An antibody Fv against a bacterial AsnC family regulator

We began with an antibody Fv seated across two helices and the adjoining loops of a bacterial AsnC family transcriptional regulator. All structures and binding outcomes here came from computer prediction, not experiment.

Target: MAISAYALVRISPNKVKTVVQEARKIPGVKVVHPVTGPYDAIIYLEAADMKELGKVILAEIHGLDGVIDTTTCLVVEYD

Starting design: VH: QVQLVESGPGRVKPSQTLSLTCTVSGDSSTSKRLAYNWIRQPAGKELEWIGRIYLSELTAYNPSLKSRVTISVDRSKNEFSLTLNSVTAADTAVYFCGRLDRLTYKDYWGQGTLVTVSS VL: AIQMTQSPSTLSASVGDRVTITCRASQDIYDLLAWYQQKPGKAPKLLIYDADNLASGVPTRFSGSGSGTEFTLTISSLQPDDFASYYCQQELGTLTFGRGTKVEIK

Here is the predicted structure of the unmutated complex.
Amino acid sequence: MAISAYALVRISPNKVKTVVQEARKIPGVKVVHPVTGPYDAIIYLEAADMKELGKVILAEIHGLDGVIDTTTCLVVEYD
Amino acid sequence: QVQLVESGPGRVKPSQTLSLTCTVSGDSSTSKRLAYNWIRQPAGKELEWIGRIYLSELTAYNPSLKSRVTISVDRSKNEFSLTLNSVTAADTAVYFCGRLDRLTYKDYWGQGTLVTVSS
Amino acid sequence: AIQMTQSPSTLSASVGDRVTITCRASQDIYDLLAWYQQKPGKAPKLLIYDADNLASGVPTRFSGSGSGTEFTLTISSLQPDDFASYYCQQELGTLTFGRGTKVEIK
């Protein structure tokens, strides 16, 4: 069963465009929007399981040059 | 500095499995964000991306090949491999391995190896 | 899957000509497009990344432009070394190459 999540990302000044472009290349990253507010980008993710999400996809995002921190919000299904 | 070399059999029979290895030397970068790719080109035709693997083992595959392809990495040997199942004559091509990333703004490609699928 | 439509398929030109090659994506790929040069029997060589950035060691007569779905590679003054095939490549999540443009001597 696939997992959907949002990553709320804080990015160093002058690195927002680069982080957004590189994040879009990561498999599992479906949408990347630079935003205003307390975060610099919001990323929509899909993964096959929790291991792929946490250990691989989020590690790839966190490892991008300029990423200060990430906050992950799992999508919950009520239906 | 970074060099990639493809190796494997030059001929594979129809319905069998194609297996190739790419050996990476000049290992100056060990970032898990680096991705290694397999690309192929049939004679006189366009380039076709097969898939890639990150050192983190995250993979992505061409949707048209996904059911038949596996890419893996052996970090202890600085190798990554391609397995393509159930080959046909349509899989005859020059196969390239490559490090196609933007961390260094350089691509590194192997020289390519011809794989012929025939009886 | 994202399709890349590249035109023209073949282009005849003389040394000194301005050459323009176009590439269209089937959906918005932002500026995640690269251009490659390939000569027979050789691996492709990166020319342009992220639509308009010149790769290291590539002559300044090469330039790229565009975003979204429409992209252009321009060679301002064609040189003898530039007779080759050219491919665009999108990088949104996966990779897709265009069918290529062969630039030949007129």

Numbering runs sequentially along each chain; H: marks the heavy chain, L: the light, and target residues have no prefix. The light chain faced the helix bearing Q21, R24 and K25, where L:D50 and L:E91 formed salt bridges with K25. The heavy chain covered P27 and the stretch from V56 to L64, with H:S56 hydrogen-bonded to E60.

1. The first step was H:L55T, at a CDR-H2 leucine with no lasting target contact. Adding it made predicted binding tighter, so it became the current lead. Threonine made no lasting contact either, leaving the gain unexplained by the interface.

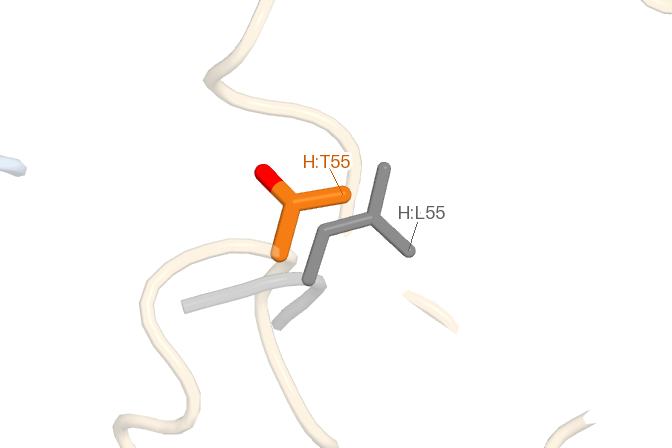
H:L55T, with no target residue near enough to draw; close-ups show old side chains gray, new ones orange and target residues blue. Each close-up shows one of several predicted models, with close polar atoms joined by dashes; the text counts only contacts that most of the models share.

2. L:Y30G removed a CDR-L1 tyrosine that lay against R24. Afterward, the binder showed a loss in predicted affinity, and the change was dropped. Glycine had no side chain to cover the arginine, the likely cost.

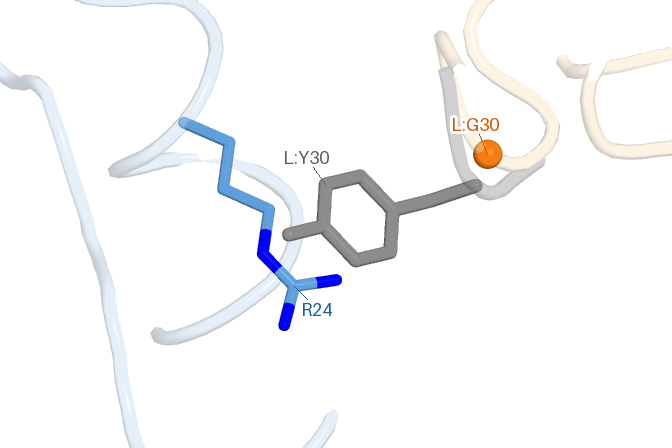
L:Y30G beside target R24.

3. L:L32S + L:L92I changed two leucines that rested on R24, the first also on K25. The pair was expected to improve binding and became the current lead. Isoleucine kept the R24 contact, while serine only grazed Q21 and K25. A smaller side chain may have relieved crowding, though this step could not separate the changes.

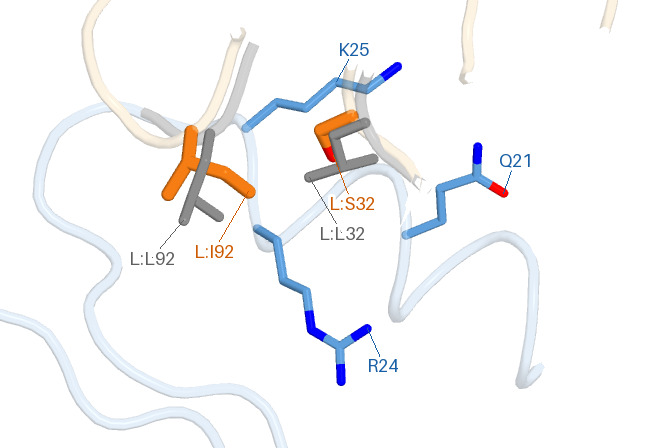
L:L32S + L:L92I with target Q21, R24 and K25.

4. H:S56N + L:G93R replaced a serine hydrogen-bonded to E60 and a glycine that skimmed R24 through P27. Predicted binding fell sharply, and both were dropped. No reliable pose emerged. Arginine may have been unwelcome near R24, K25 and K30, but the loss of serine could also have been responsible.

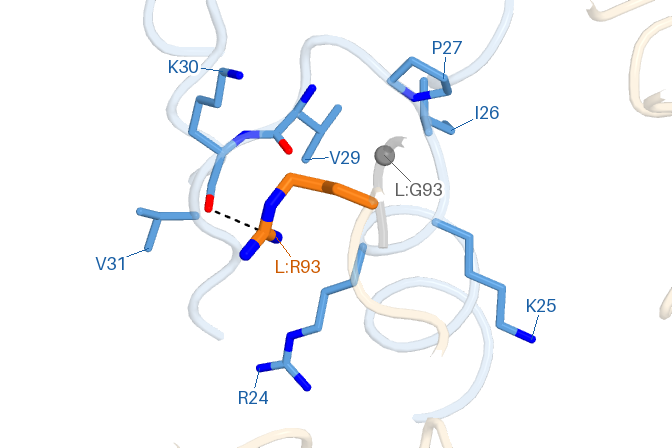
L:G93R with target R24 through P27, K30 and their neighbors.

5. H:Y54N + L:G93E replaced that glycine again, along with a tyrosine lying against P27 and E60. Adding them made modelled binding weaker, so neither was kept. Yet asparagine hydrogen-bonded to E60, and glutamate gained a salt bridge with K30 and hydrogen bonds to the target backbone. Perhaps these exposed polar contacts could not repay losing the ring against P27.

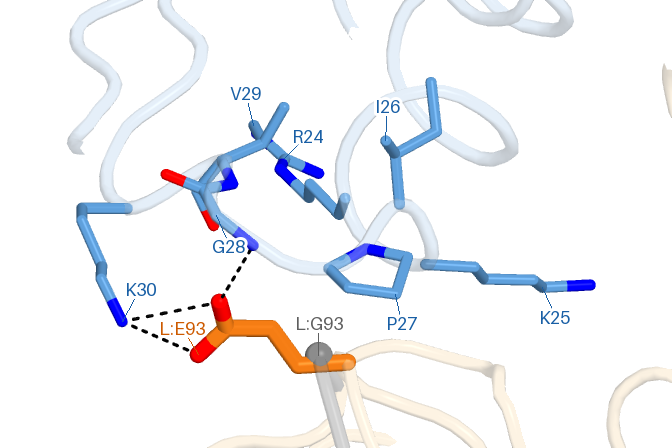
L:G93E with target R24 through K30.

6. L:S32L put leucine back in place of the serine that grazed Q21 and K25. The binder then showed a large loss in predicted affinity, and serine stayed. Leucine pressed against K25, while L:I92 lost its contact with R24. This suggested that bulk here disturbed neighboring contacts, and that serine had mattered in step 3.

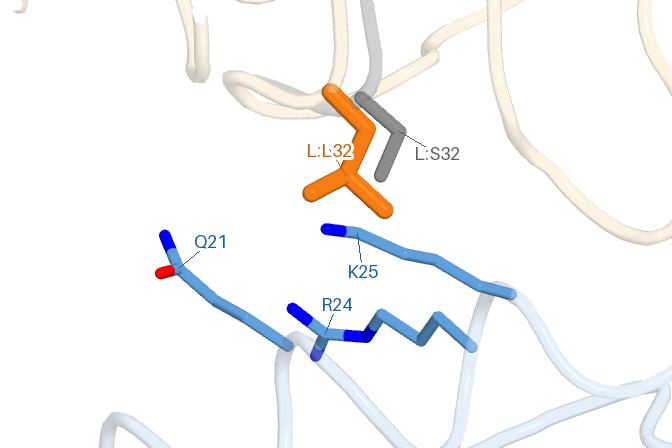
L:S32L with target Q21, R24 and K25.

7. H:D107E + L:I92L changed a CDR-H3 aspartate with no lasting target contact and the isoleucine against R24. The pair was expected to improve binding and became the current lead. Leucine still met R24 and glutamate stayed off the target, but H:S56 settled against E60 and H:L103 against D65. The heavy chain may have seated better, though neither change could be credited alone.

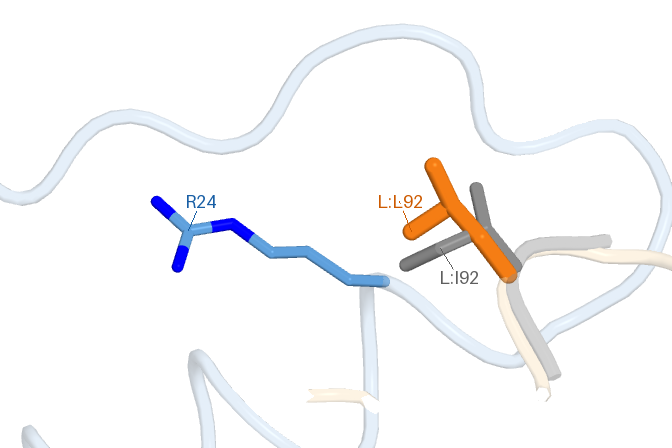
L:I92L beside target R24.

8. H:Y105R + L:Y30I replaced two tyrosines, the first hydrogen-bonded to E22 and K25, the second against R24. Predicted binding went down, and both were dropped. Isoleucine still touched R24, but arginine lost the hydrogen bonds and brought positive charge near K25, a plausible penalty. H:R33 also let go of E60 and L64.

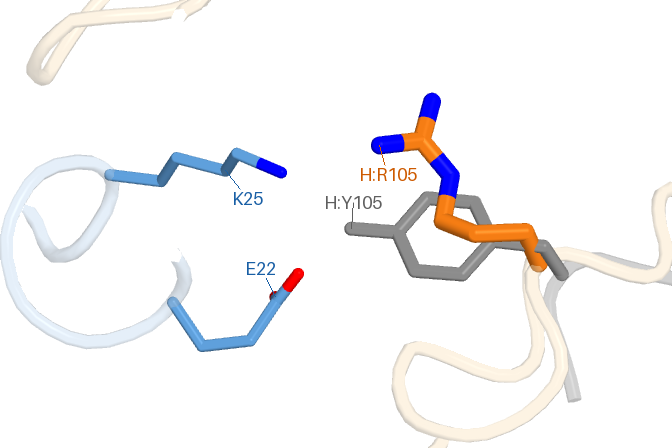
H:Y105R with target E22 and K25.

9. H:E57L + L:E91G changed a glutamate that brushed K55 and another that formed a salt bridge with K25. Adding them made predicted binding about the same, and the lead stood. Leucine still only brushed K55. The bridge vanished, but a new backbone hydrogen bond between L:G93 and K25 may have compensated.

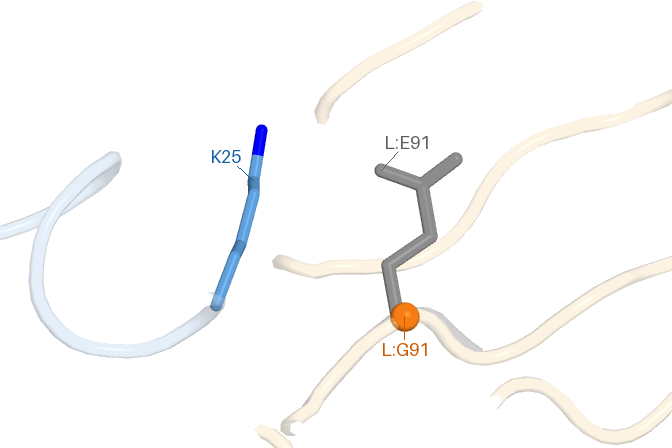
L:E91G beside target K25.

10. H:E57Q neutralized the glutamate at the fringe of K55. Afterward, the binder showed parity in predicted affinity, and the change was not kept. Glutamine touched K55 just as lightly, and although some heavy-chain packing slipped, the charge here seemed to matter little.

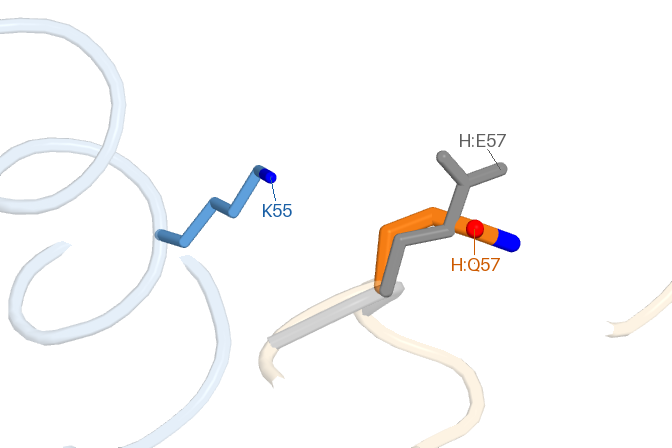
H:E57Q beside target K55.

11. L:L92K + L:L95V changed the leucine against R24 and another with no lasting target contact. The pair was expected to leave binding much as it was and was set aside. Lysine only skimmed R24, K25 and K30, and valine stayed clear. L:E91 lost its salt bridge, perhaps offset by L:G93 bonding to the K25 backbone.

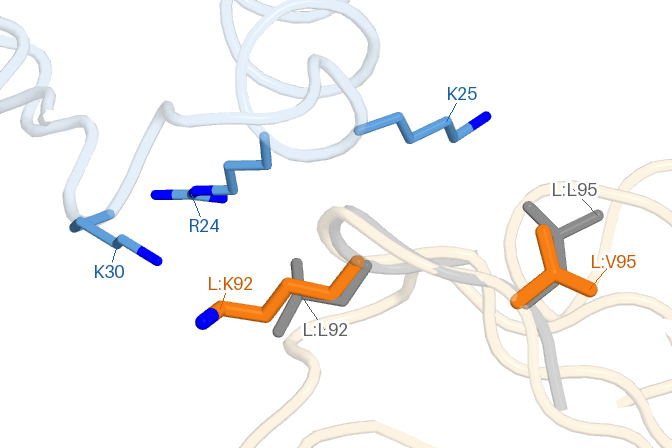
L:L92K + L:L95V with target R24, K25 and K30.

12. H:T59Y enlarged a CDR-H2 threonine that just reached P27. Predicted binding stayed put, as did the lead. Tyrosine touched P27 no more firmly, so its ring probably found little to cover.

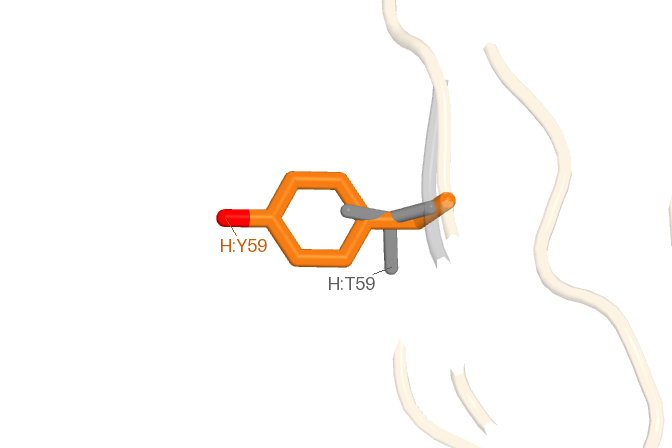
H:T59Y, with no target residue near enough to draw.

13. L:E91Y replaced the glutamate paired with K25. Adding it made no real difference to modelled binding, and it was not kept. Tyrosine lay against the lysine, and the L:G93 backbone bond reappeared, while some heavy-chain contacts lapsed. As in step 9, this salt bridge looked dispensable.

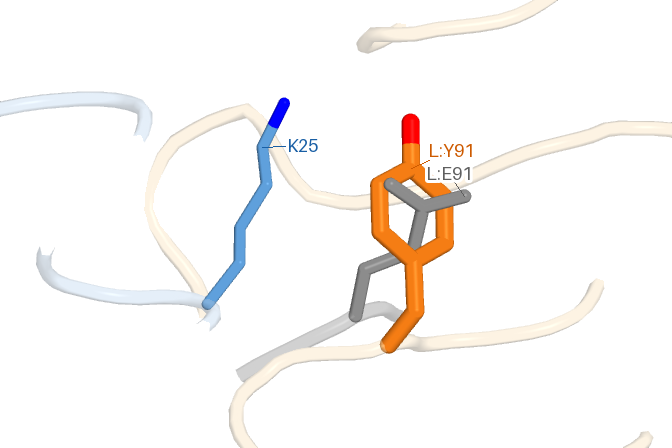
L:E91Y beside target K25.

14. H:R102K + L:L92V changed an arginine that formed a salt bridge with E60 and the leucine against R24. The binder then showed parity in predicted affinity, so the lead held. Valine only brushed R24 and K25. Lysine paired with E22 instead, despite nearby K25, and H:R33 also bridged to E22, so new charge pairs may have replaced those lost.

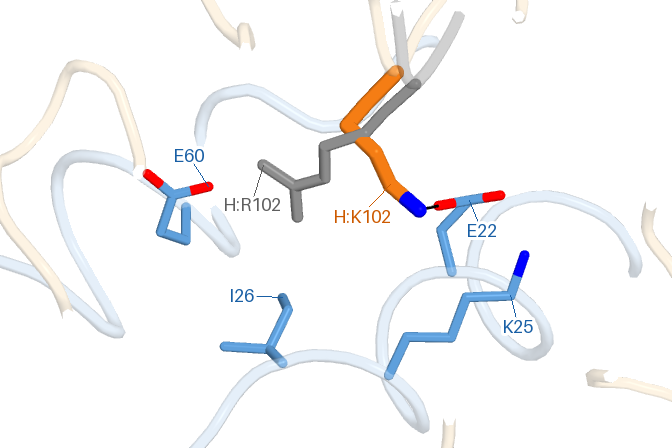
H:R102K with target E22, K25, I26 and E60.

15. H:R33L replaced a CDR-H1 arginine that held E60 through a salt bridge and a backbone hydrogen bond, and lay against G63 and L64. It was expected to leave binding about as it was and was not kept. Leucine retained only L64, while H:R102 gained a salt bridge with E22, possibly making up the difference.

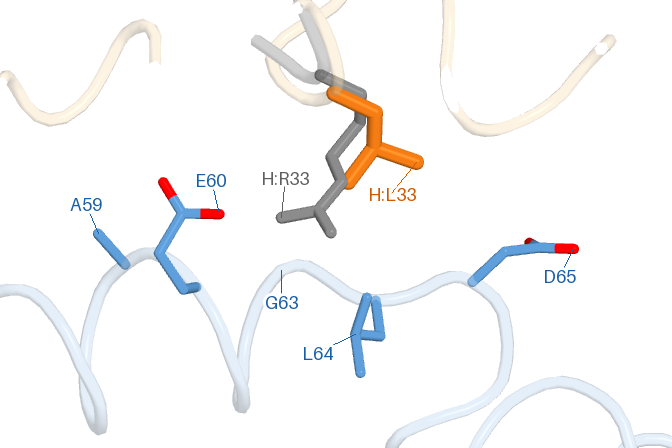
H:R33L with target E60, G63, L64 and D65.

16. H:L58M + H:Y105D replaced a leucine nestled among P27, E52, K55 and V56, and the tyrosine bonded to E22 and K25. Predicted binding went down steeply, and both were dropped. Methionine shifted toward I26 and E60, aspartate lost steady contact with the target, and H:R33 and H:Y54 shed contacts. As in step 8, losing the tyrosine was a suspect, though never tested alone.

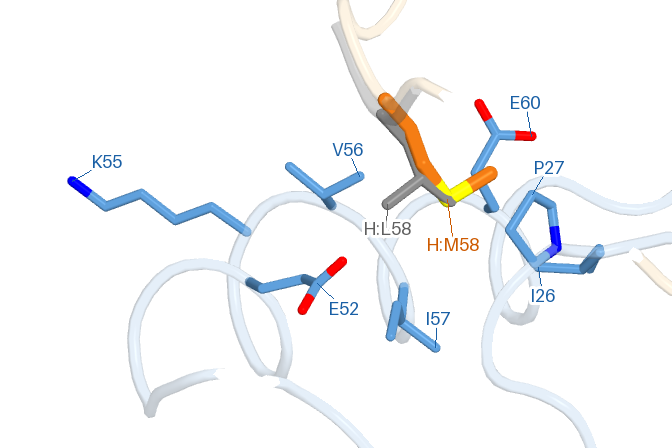
H:L58M with target I26, P27, E52, K55, V56 and E60.

17. L:D31E + L:S32R lengthened an aspartate hydrogen-bonded to Q21 and the serine that grazed Q21, R24 and K25. Adding them made predicted binding far weaker, so neither was kept. Glutamate touched Q21 without the hydrogen bond, and arginine pressed its positive charge against K25. Crowding, as in step 6, and repulsion probably contributed.

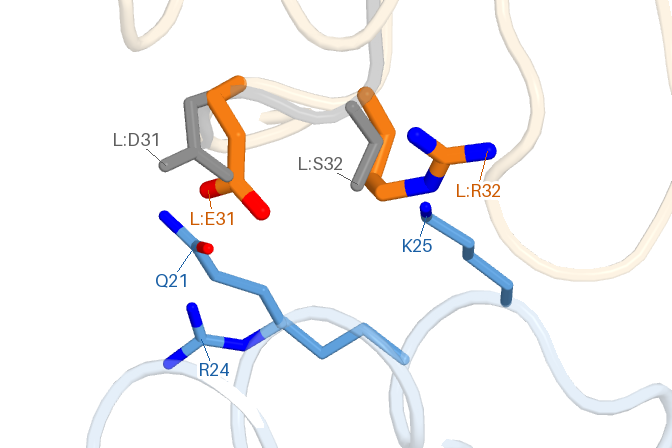
L:D31E + L:S32R with target Q21, R24 and K25.

18. L:L92K, now alone, replaced the leucine against R24. Afterward, the binder showed parity in predicted affinity, and the lead stood. Lysine only skimmed R24 and K30, and the L:G93 backbone bond to K25 returned, again a possible compensation.

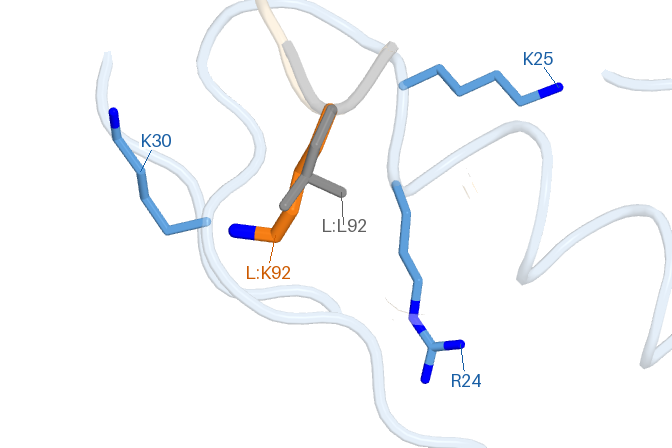
L:L92K with target R24, K25 and K30.

The best design overall came from step 7 and differed from the start by H:L55T + H:D107E + L:L32S. Its interface was modelled with confidence, and its predicted binding was far better than the starting design's.

Final design: VH: QVQLVESGPGRVKPSQTLSLTCTVSGDSSTSKRLAYNWIRQPAGKELEWIGRIYTSELTAYNPSLKSRVTISVDRSKNEFSLTLNSVTAADTAVYFCGRLDRLTYKEYWGQGTLVTVSS VL: AIQMTQSPSTLSASVGDRVTITCRASQDIYDSLAWYQQKPGKAPKLLIYDADNLASGVPTRFSGSGSGTEFTLTISSLQPDDFASYYCQQELGTLTFGRGTKVEIK

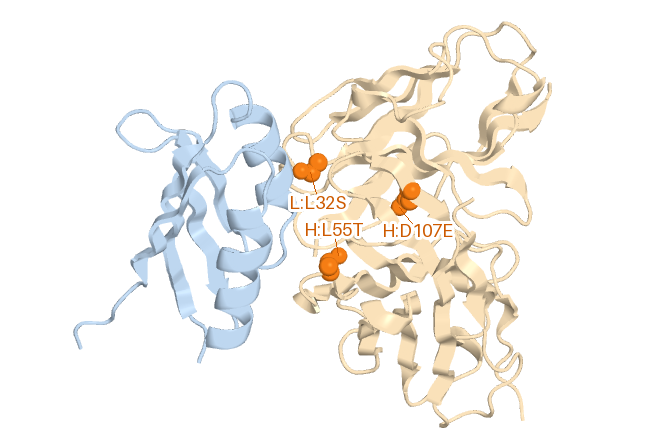
The final complex, target pale blue and binder pale orange, with side chains that differ from the start as orange spheres.

So what did this target want? Along the Q21 to K25 helix, the predictions favored a side chain covering R24 at L:30, as tyrosine did, and a small residue, serine, at L:32. They also favored keeping L:D31 bonded to Q21, H:Y105 bonded to E22 and K25, the hydrophobic H:Y54 and H:L58 over P27, and H:S56 bonded to E60, although these were only ever changed in pairs. H:T55 and H:E107 belonged to the favored design for reasons direct contacts did not reveal.

Individual salt bridges from L:E91, H:R33 and H:R102 appeared replaceable, and H:57, H:59 and L:92 tolerated varied side chains. The predictions argued against stripping L:30 to glycine or adding bulk at L:32 and, less certainly, against replacing L:G93 or pressing positive charge against K25 from L:32 or H:105.